User: The target is a PadR family transcriptional regulator from Micrococcaceae: MTEEPTILGTQEAIDTDVGEFPQVWQRAVLPLRLLTELGKGPNYGYAVAASMVGHGFSRVKGATLYPALSKLELDGFLSTSWEDGQGGPGRKVYQLTEQGREELQRLEHAWSAFHVQVTGR

The starting minibinder has 91 residues: SKKALEALAEIFKAYGGEGVLNPKARKKIAKKLAKADSKEEVIKVFKELLKIFKKLGMIDEDDFEDIVKIIVKFNPDLDEDDFNWDDLDEN

In silico complex, binder last:
């Protein structure tokens, strides 16, 4: 049984939503999303943010993205290196550490449990 | 100048620390800002920084506007209109 949508905007609430998730949710899961993207391999920050948009997330501002990446590095979940710029400034490359892979697994399991708690399923 | 270096420090703080920018580029920008003696030179150096950020894909236009607000906050003789997003693709 599905519940009826609200009296305002009812049509959108009925459809399968392929749009953006609520911003408060997106901000709360940002560490998990960043680890998930970097689980695909090393990358630079802009490419990670672009990949998240390709999965339906809102574009994350640089002033939100880079402090989040820096905190993950400080906590030991990421390592960083500089890509050679071929005579110019290179870009910073982020990579999961072994602790980062473990944290990703932990957060994935915690999210699955949280989903059950929130939805009753 | 001292106020320009304070703005640079605040920009780096907003972006998770100075480690967000390549050490070589960071050193060049900081050195130029320390030596800048005029409003025009300060603007020129911050434009150079913003060009690097844009070229490396680190900022979009909204990020640019936020950074310019920081620059002007610490350097009240400057105006937000001294900086233009479209000009960052030019030399």
């Amino acid at each position: 049984m599905t519940e009826e949508p609200t009296i305002l905007g009812t049509q959108e609430a009925i459809d399968t939503d392929v749009g953006e998730f609520p911003q408060v949710w997106q901000r709360a899961v940002l560490p998990l999303r960043l680890l998930t993207e970097l689980g695909k391999g090393p990358n630079y920050g802009y490419a990670v943010a672009a990949s998240m948009v390709g999965h339906g997330f809102s574009r994350v501002k640089g002033a939100t993205l880079y402090p989040a990446l820096s905190k993950l590095e400080l906590d030991g979940f990421l390592s960083t290196s500089w890509e050679d710029g071929q005579g110019g400034p290179g870009r910073k490359v982020y990579q999961l550490t072994e602790q980062g892979r473990e944290e990703l697994q932990r957060l994935e399991h915690a999210w699955s449990a949280f989903h059950v708690q929130v939805t009753g399923r | 100048s001292k106020k320009a270096l304070e703005a640079l420090a605040e920009i780096f703080k907003a972006y998770g620390g100075e480690g967000v920018l390549n050490p070589k580029a960071r050193k060049k920008i900081a050195k130029k800002l320390a030596k800048a003696d005029s409003k025009e030179e300060v603007i020129k150096v911050f434009k150079e920084l913003l060009k690097i950020f844009k070229k490396l894909g680190m900022i979009d236009e909204d990020d640019f506007e936020d950074i310019v607000k920081i620059i002007v906050k610490f350097n009240p003789d400057l105006d937000e209109d001294d900086f233009n997003w479209d000009d960052l693709d030019e030399n």

Where do they meet?

Advisor: The binder's first helix and following loop lie against target Gly62, Ala63, Tyr66 and Ser70, and reach target Trp82 and Lys92. Acidic binder residues face target Arg59 and Lys61. All complexes here are modelled, so structures and outcomes alike are predictions, not measurements.

User: What does the binder swap p.Val20Leu do? This loop valine rests against target Tyr66.

Advisor: The candidate ranks better and becomes the parent sequence, the basis for further swaps. Leucine keeps the contact, and its longer chain may fit the ring better. Binder Met58 gains a backbone hydrogen bond to that tyrosine, while binder Asp60 and Asp63 lose contacts with target Arg59.

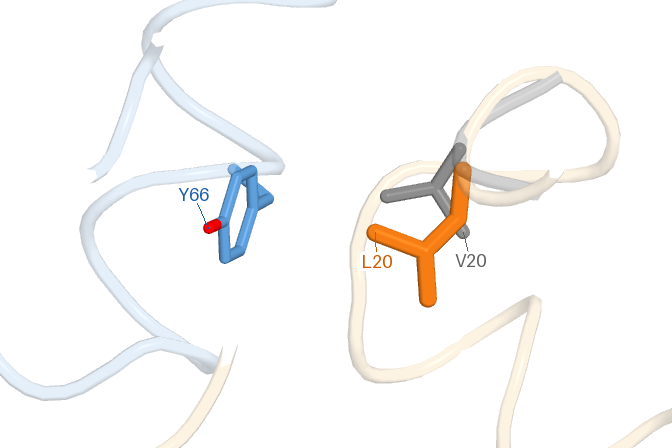
The swap p.Val20Leu beside target Tyr66, with the old side chain gray, the new one orange and target residues blue. The close-ups each come from a single predicted structure, whose polar contacts are dashed; the text follows the consensus of the predictions, so the two can differ.

User: What about p.Gly16Phe, p.Asn22Val and p.Asp66Trp? In order, the old residues hydrogen-bond to target Ser70, touch target Trp82 and pair with target Lys61.

Advisor: Predicted binding is far weaker, with no reliable placement of the binder. Crowding or a lost salt bridge could contribute, but the swaps cannot be separated.

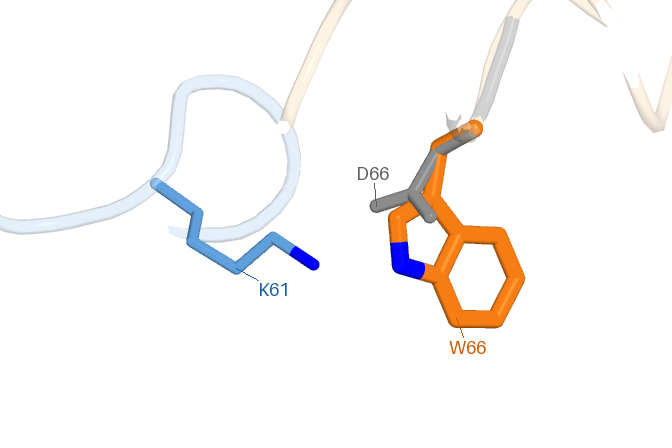
The swap p.Asp66Trp near target Lys61, overlaid on the parent's pose.

User: And p.Tyr15Phe with p.Leu21Lys? The first-helix tyrosine covers target Gly62 and Ala63, and the loop leucine grazes target Trp82.

Advisor: This candidate comes out far behind in the prediction. No dependable complex emerges to show whether the missing hydroxyl or the added charge matters.

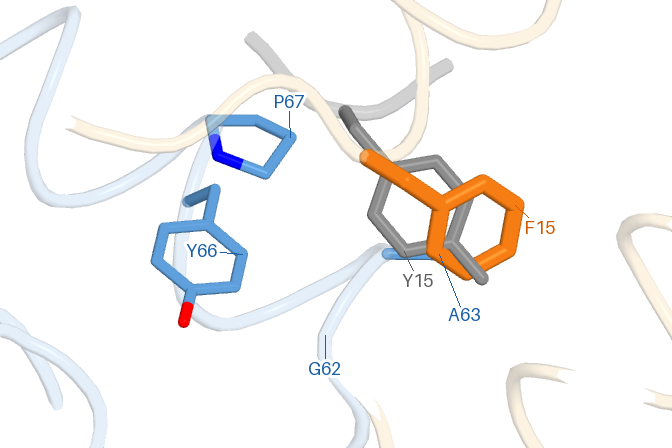
The swap p.Tyr15Phe in the parent's pose, with target Gly62, Ala63, Tyr66 and Pro67.

User: How does p.Ala14Gly fare? This first-helix alanine only brushes target Ala63 and Pro67.

Advisor: It ranks far worse. Those light contacts persist, but binder Gly16 loses its hydrogen bond to target Ser70. Flexible glycine may loosen the helix that positions the loop.

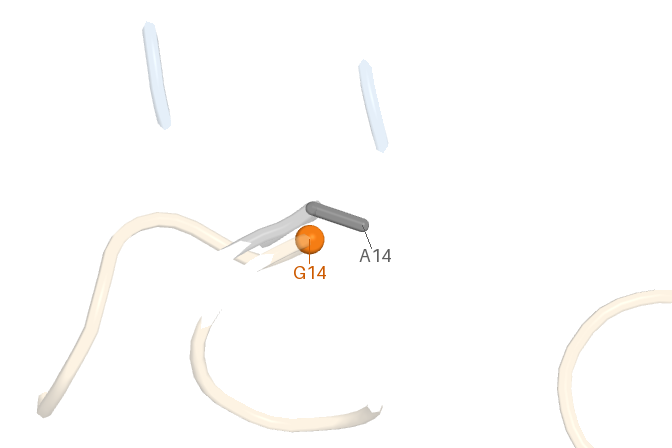
The swap p.Ala14Gly, with no target residue near enough to draw.

User: What about p.Gly16Ser, where the loop backbone bonds to target Ser70?

Advisor: It is expected to be a weaker binder. Serine bonds to the same residue and touches target Tyr66 and Pro67, while binder Asp62 reaches target Arg59. These contacts don't explain the decline; perhaps the loop prefers a shape that glycine adopts more easily.

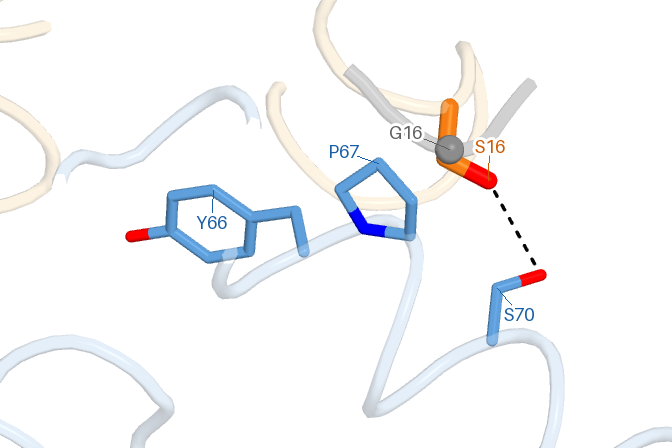
The swap p.Gly16Ser among target Tyr66, Pro67 and Ser70.

User: And p.Ala14Thr, at the alanine skimming target Ala63 and Pro67?

Advisor: Predicted binding is weaker, though the contacts are unchanged. Threonine, like glycine, favors helices less than alanine does, which could explain both results.

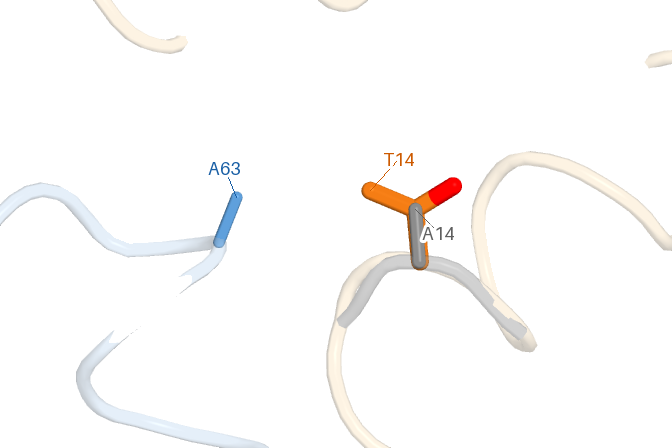
The swap p.Ala14Thr beside target Ala63.

User: Consider p.Asn22Tyr, p.Pro23Asp and p.Asp63Gln. The asparagine and proline lean on target Trp82, and the aspartate bonds to the backbone of target Gly62.

Advisor: By the model, this candidate is far less likely to bind, and its position is uncertain. Disturbing both patches may be too much, though no single swap can be blamed.

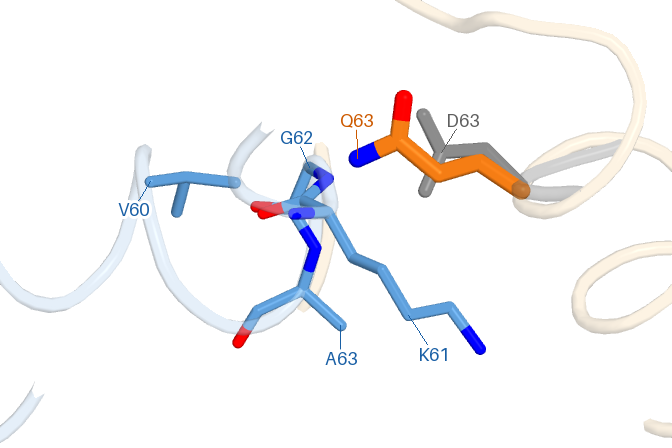
The swap p.Asp63Gln in the parent's pose, near target Val60, Lys61, Gly62 and Ala63.

User: What of p.Glu6Lys, p.Leu20Val and p.Asn22Pro? The glutamate has no lasting target contact, the leucine meets target Tyr66, and the asparagine meets target Trp82.

Advisor: The combination ranks far worse. The new proline touches target Trp82 and Pro89, but binder Pro23 loses that tryptophan. Valine leaves target Tyr66 and only grazes the tryptophan, so undoing the earlier swap plausibly contributes.

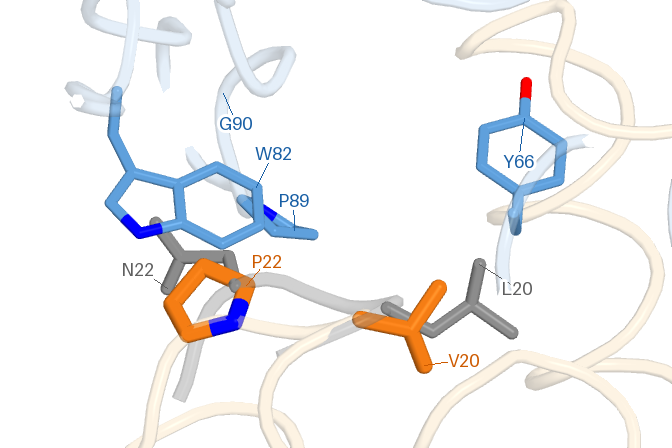
The swaps p.Asn22Pro and p.Leu20Val with target Tyr66, Trp82, Pro89 and Gly90.

User: And p.Gly19Ala with p.Met58Ser? These loop residues make backbone hydrogen bonds to target Lys92 and Tyr66, respectively.

Advisor: The pair comes out ahead in the prediction and joins the parent sequence. Alanine trades the lysine bond for contact with target Tyr66, serine keeps its backbone bond, and binder Asp60 and Asp63 gain hydrogen bonds to target Tyr46. Better engagement of both tyrosines may explain the shared gain.

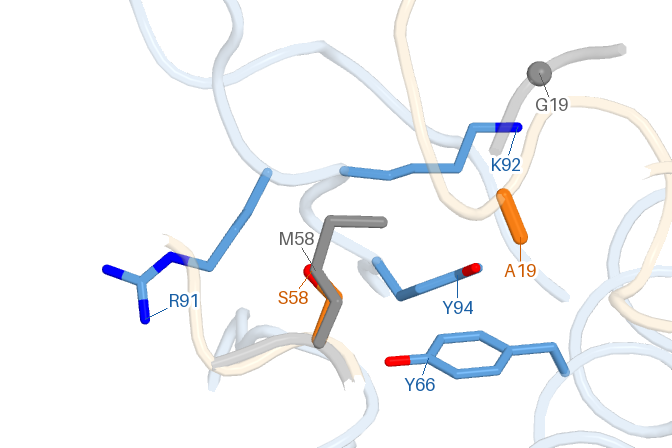
The swaps p.Gly19Ala and p.Met58Ser near target Tyr66, Arg91, Lys92 and Tyr94, with the old binder laid onto the new pose.

User: What does p.Asp63Leu do? This fourth-helix aspartate bonds to target Tyr46 and the backbone of target Gly62.

Advisor: Predicted binding is much weaker, and no trustworthy arrangement appears. Leucine's side chain cannot accept hydrogen bonds, so the swap probably removes a polar anchor.

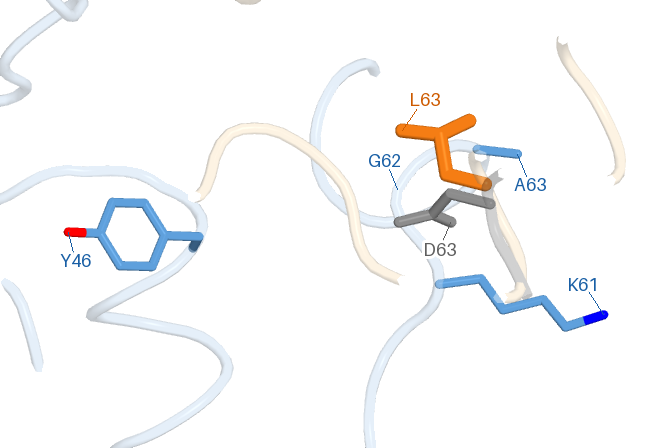
The swap p.Asp63Leu with target Tyr46, Lys61, Gly62 and Ala63.

User: How about p.Ser58Val, p.Asp62Glu and p.Asp79Lys? The serine's backbone bonds to target Tyr66, binder Asp62 just reaches target Lys61, and binder Asp79 has no stable target contact.

Advisor: This is expected to be a stronger binder, and it becomes the parent sequence. Glutamate forms salt bridges with target Arg59 and Lys61, valine retains the backbone bond, and the new lysine stays uninvolved. Binder Ala25 also meets target Pro89. Glutamate's longer reach is a plausible cause, though it isn't isolated.

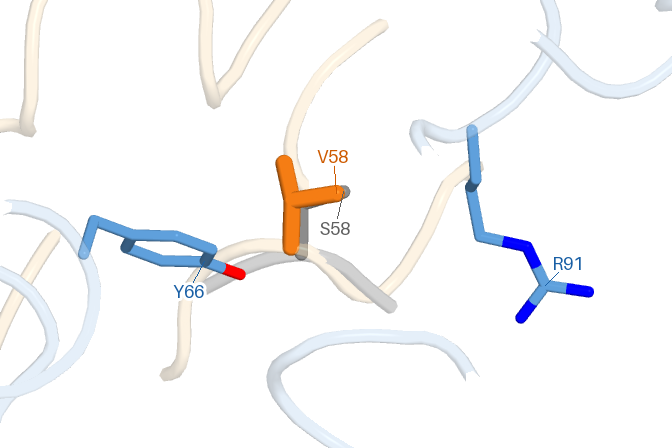
The swap p.Ser58Val beside target Tyr66 and Arg91.

User: And p.Gly16Ile with p.Asp60Arg? The glycine bonds to target Ser70, while the loop aspartate touches target Tyr46 and pairs with target Arg59.

Advisor: The prediction puts it far behind. Isoleucine presses against target Pro67 and Ser70 without the hydrogen bond, and arginine brings positive charge near target Arg59. Either could outweigh a new backbone bond from binder Leu56 to target Arg91.

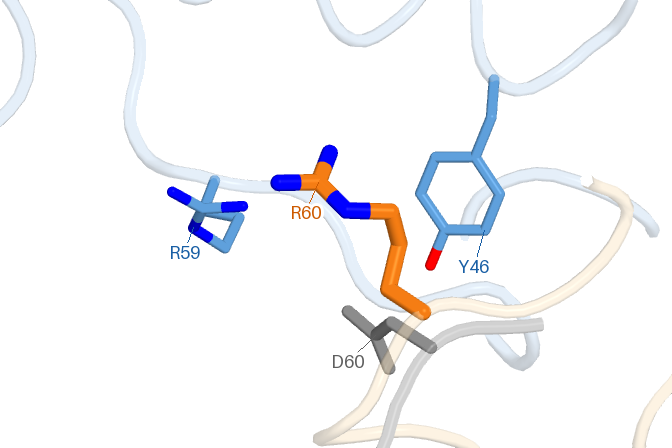
The swap p.Asp60Arg near target Tyr46 and Arg59.

User: What about p.Gly16Asp alone, at that same link to target Ser70?

Advisor: It ranks much worse. Aspartate still bonds to the serine, but binder Pro23 slips off target Trp82 and binder Glu62 fits less closely against target Lys61. A side chain here may distort the loop even when it can hydrogen-bond.

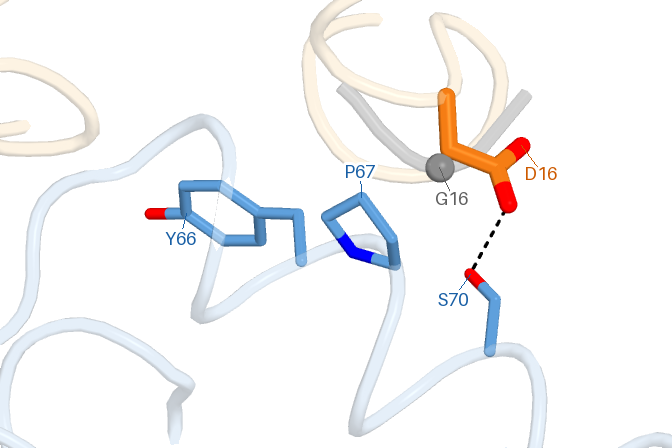
The swap p.Gly16Asp among target Tyr66, Pro67 and Ser70.

User: Take p.Tyr15Phe with p.Val58Ser. The tyrosine lies over target Gly62 and Ala63, and the valine's backbone bonds to target Tyr66.

Advisor: Predicted binding is about the same, so the parent sequence stays. Both positions keep their contacts, although some elsewhere drop away, including binder Asp63's bond to target Tyr46. The ring and the backbone bond seem more important than the hydroxyl or valine's side chain.

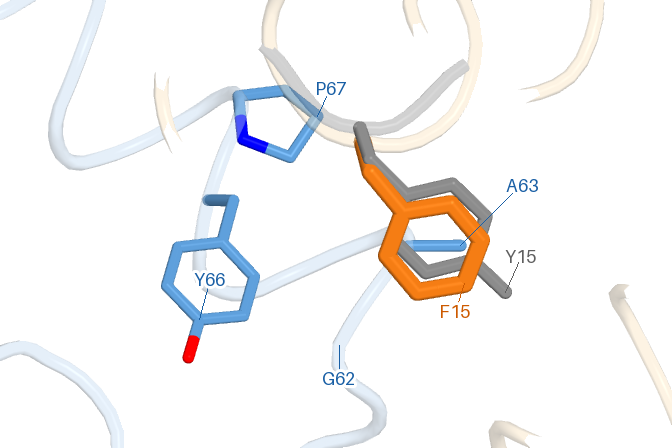
The swap p.Tyr15Phe with target Gly62, Ala63, Tyr66 and Pro67.

User: And if p.Tyr15Phe comes with p.Asn22Pro, changing that ring and the asparagine against target Trp82?

Advisor: It ranks roughly level and is not carried forward. Phenylalanine adds contact with target Tyr66 and proline with target Pro89, while binder Pro23 loses target Trp82. Gains and losses may cancel.

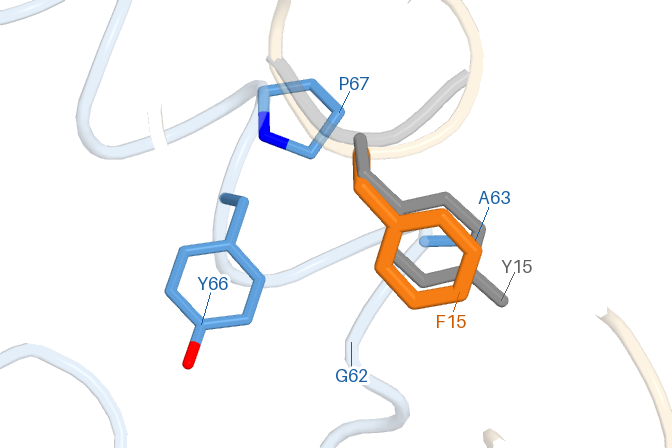
The swap p.Tyr15Phe facing target Gly62, Ala63, Tyr66 and Pro67.

User: What about p.Ala7Gly, p.Tyr15Phe and p.Gly16Asp? The first-helix alanine has no regular target partner; the others meet target Gly62, Ala63 and Ser70.

Advisor: Binding is far less likely, by the model. The local contacts survive, but others with target Trp82, Pro89 and Lys61 are lost. The aspartate is the likeliest cause, given its effect alone.

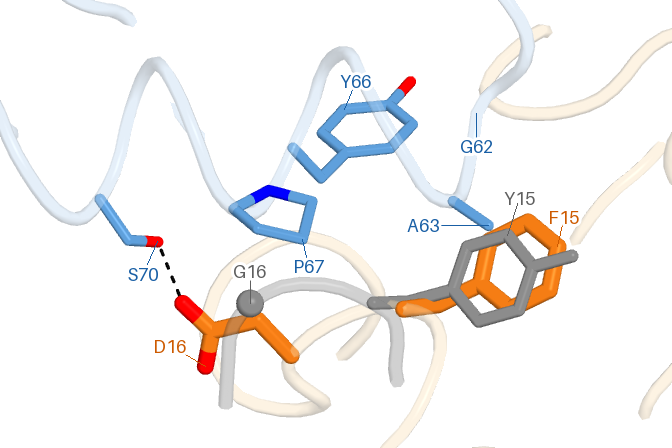
The swaps p.Tyr15Phe and p.Gly16Asp with target Gly62, Ala63, Tyr66, Pro67 and Ser70.

User: And p.Lys3Ala with p.Glu18Pro? The lysine makes no persistent target contact, and the loop glutamate skims target Trp82 and Lys92.

Advisor: A much weaker binder is expected. The contacts don't explain it, since the light ones remain and binder Ile52 gains target Pro89. Proline may restrict the loop's shape unfavorably.

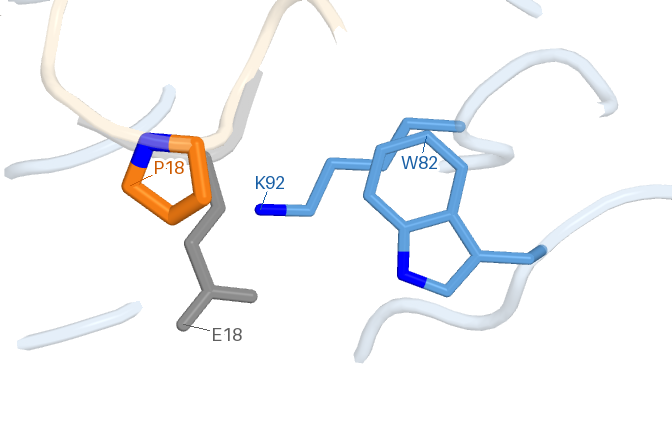
The swap p.Glu18Pro near target Trp82 and Lys92.

User: How do p.Leu21Phe and p.Glu62Lys fare? The leucine now rests on target Pro89, and the glutamate bridges target Arg59 and Lys61.

Advisor: They come out far behind in the prediction. Phenylalanine keeps its contact, but lysine loses the salt bridges. The binder shifts, forming new backbone bonds while its Tyr15 and Gly16 lose their partners. Charge repulsion is a likely contributor, though the larger ring may matter too.

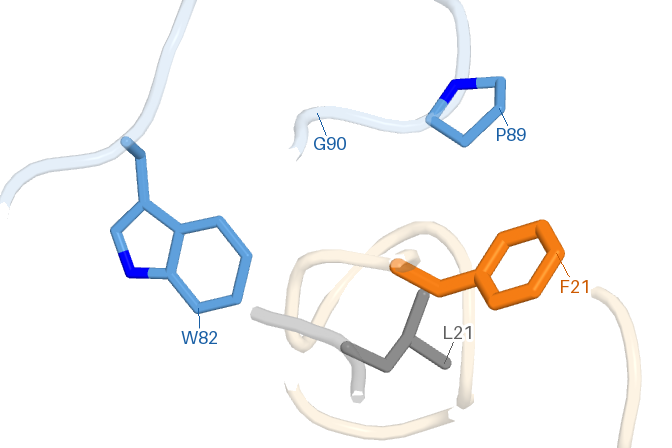
The swap p.Leu21Phe beside target Trp82, Pro89 and Gly90.

User: What of p.Tyr15Phe, p.Gly16Val and p.Leu20Arg? The tyrosine meets target Gly62 and Ala63, the glycine target Ser70, and the leucine target Tyr66.

Advisor: This candidate ranks far worse, without a convincing bound structure. Replacing the glycine and putting charge at a hydrophobic contact could both hurt.

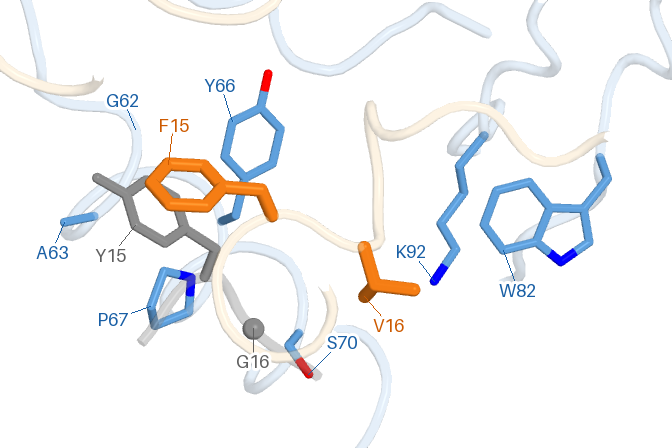
The swaps p.Tyr15Phe and p.Gly16Val with target Gly62, Ala63, Tyr66, Pro67, Ser70, Trp82 and Lys92.

User: Which design is best overall?

Advisor: The parent sequence carrying p.Gly19Ala, p.Val20Leu, p.Met58Val, p.Asp62Glu and p.Asp79Lys ranks far better than the start, with a confidently predicted interface: SKKALEALAEIFKAYGGEALLNPKARKKIAKKLAKADSKEEVIKVFKELLKIFKKLGVIDEEDFEDIVKIIVKFNPDLKEDDFNWDDLDEN

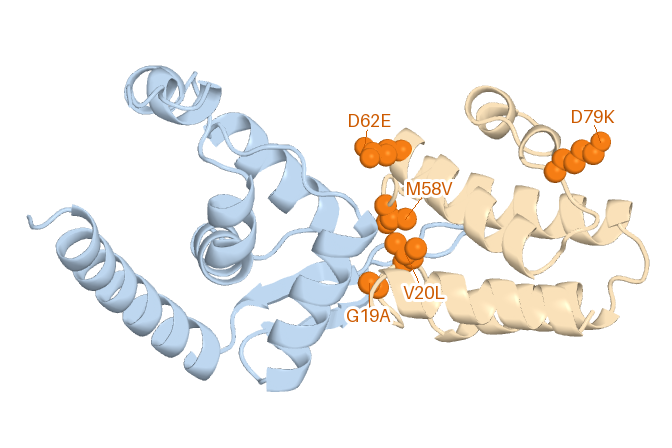
The whole final complex, with the target pale blue, the binder pale orange and side chains that differ from the start as orange spheres.

User: What does this target want from a binder?

Advisor: The predictions favor hydrophobic contact beside an acidic patch. Binder Ala19 and Leu20 sit against target Tyr66, and an aromatic ring at binder position 15 covers target Gly62 and Ala63. Binder Leu21, Asn22, Pro23, Ala25 and Leu56 extend the interface over target Trp82 and the Pro89 loop. Binder position 58 bonds through its backbone and appears to accept serine or valine.

In the acidic patch, binder Asp60, Glu62 and Asp66 complement target Arg59 and Lys61, while binder Asp63 hydrogen-bonds to target Tyr46 and Gly62. Binder Ala14 and Gly16 rank above every replacement tried, probably because they preserve backbone shape. The predictions therefore favor keeping both, avoiding a hydrophobic residue at binder position 63 and, less certainly, avoiding proline at 18 or positive charge at 60 and 62.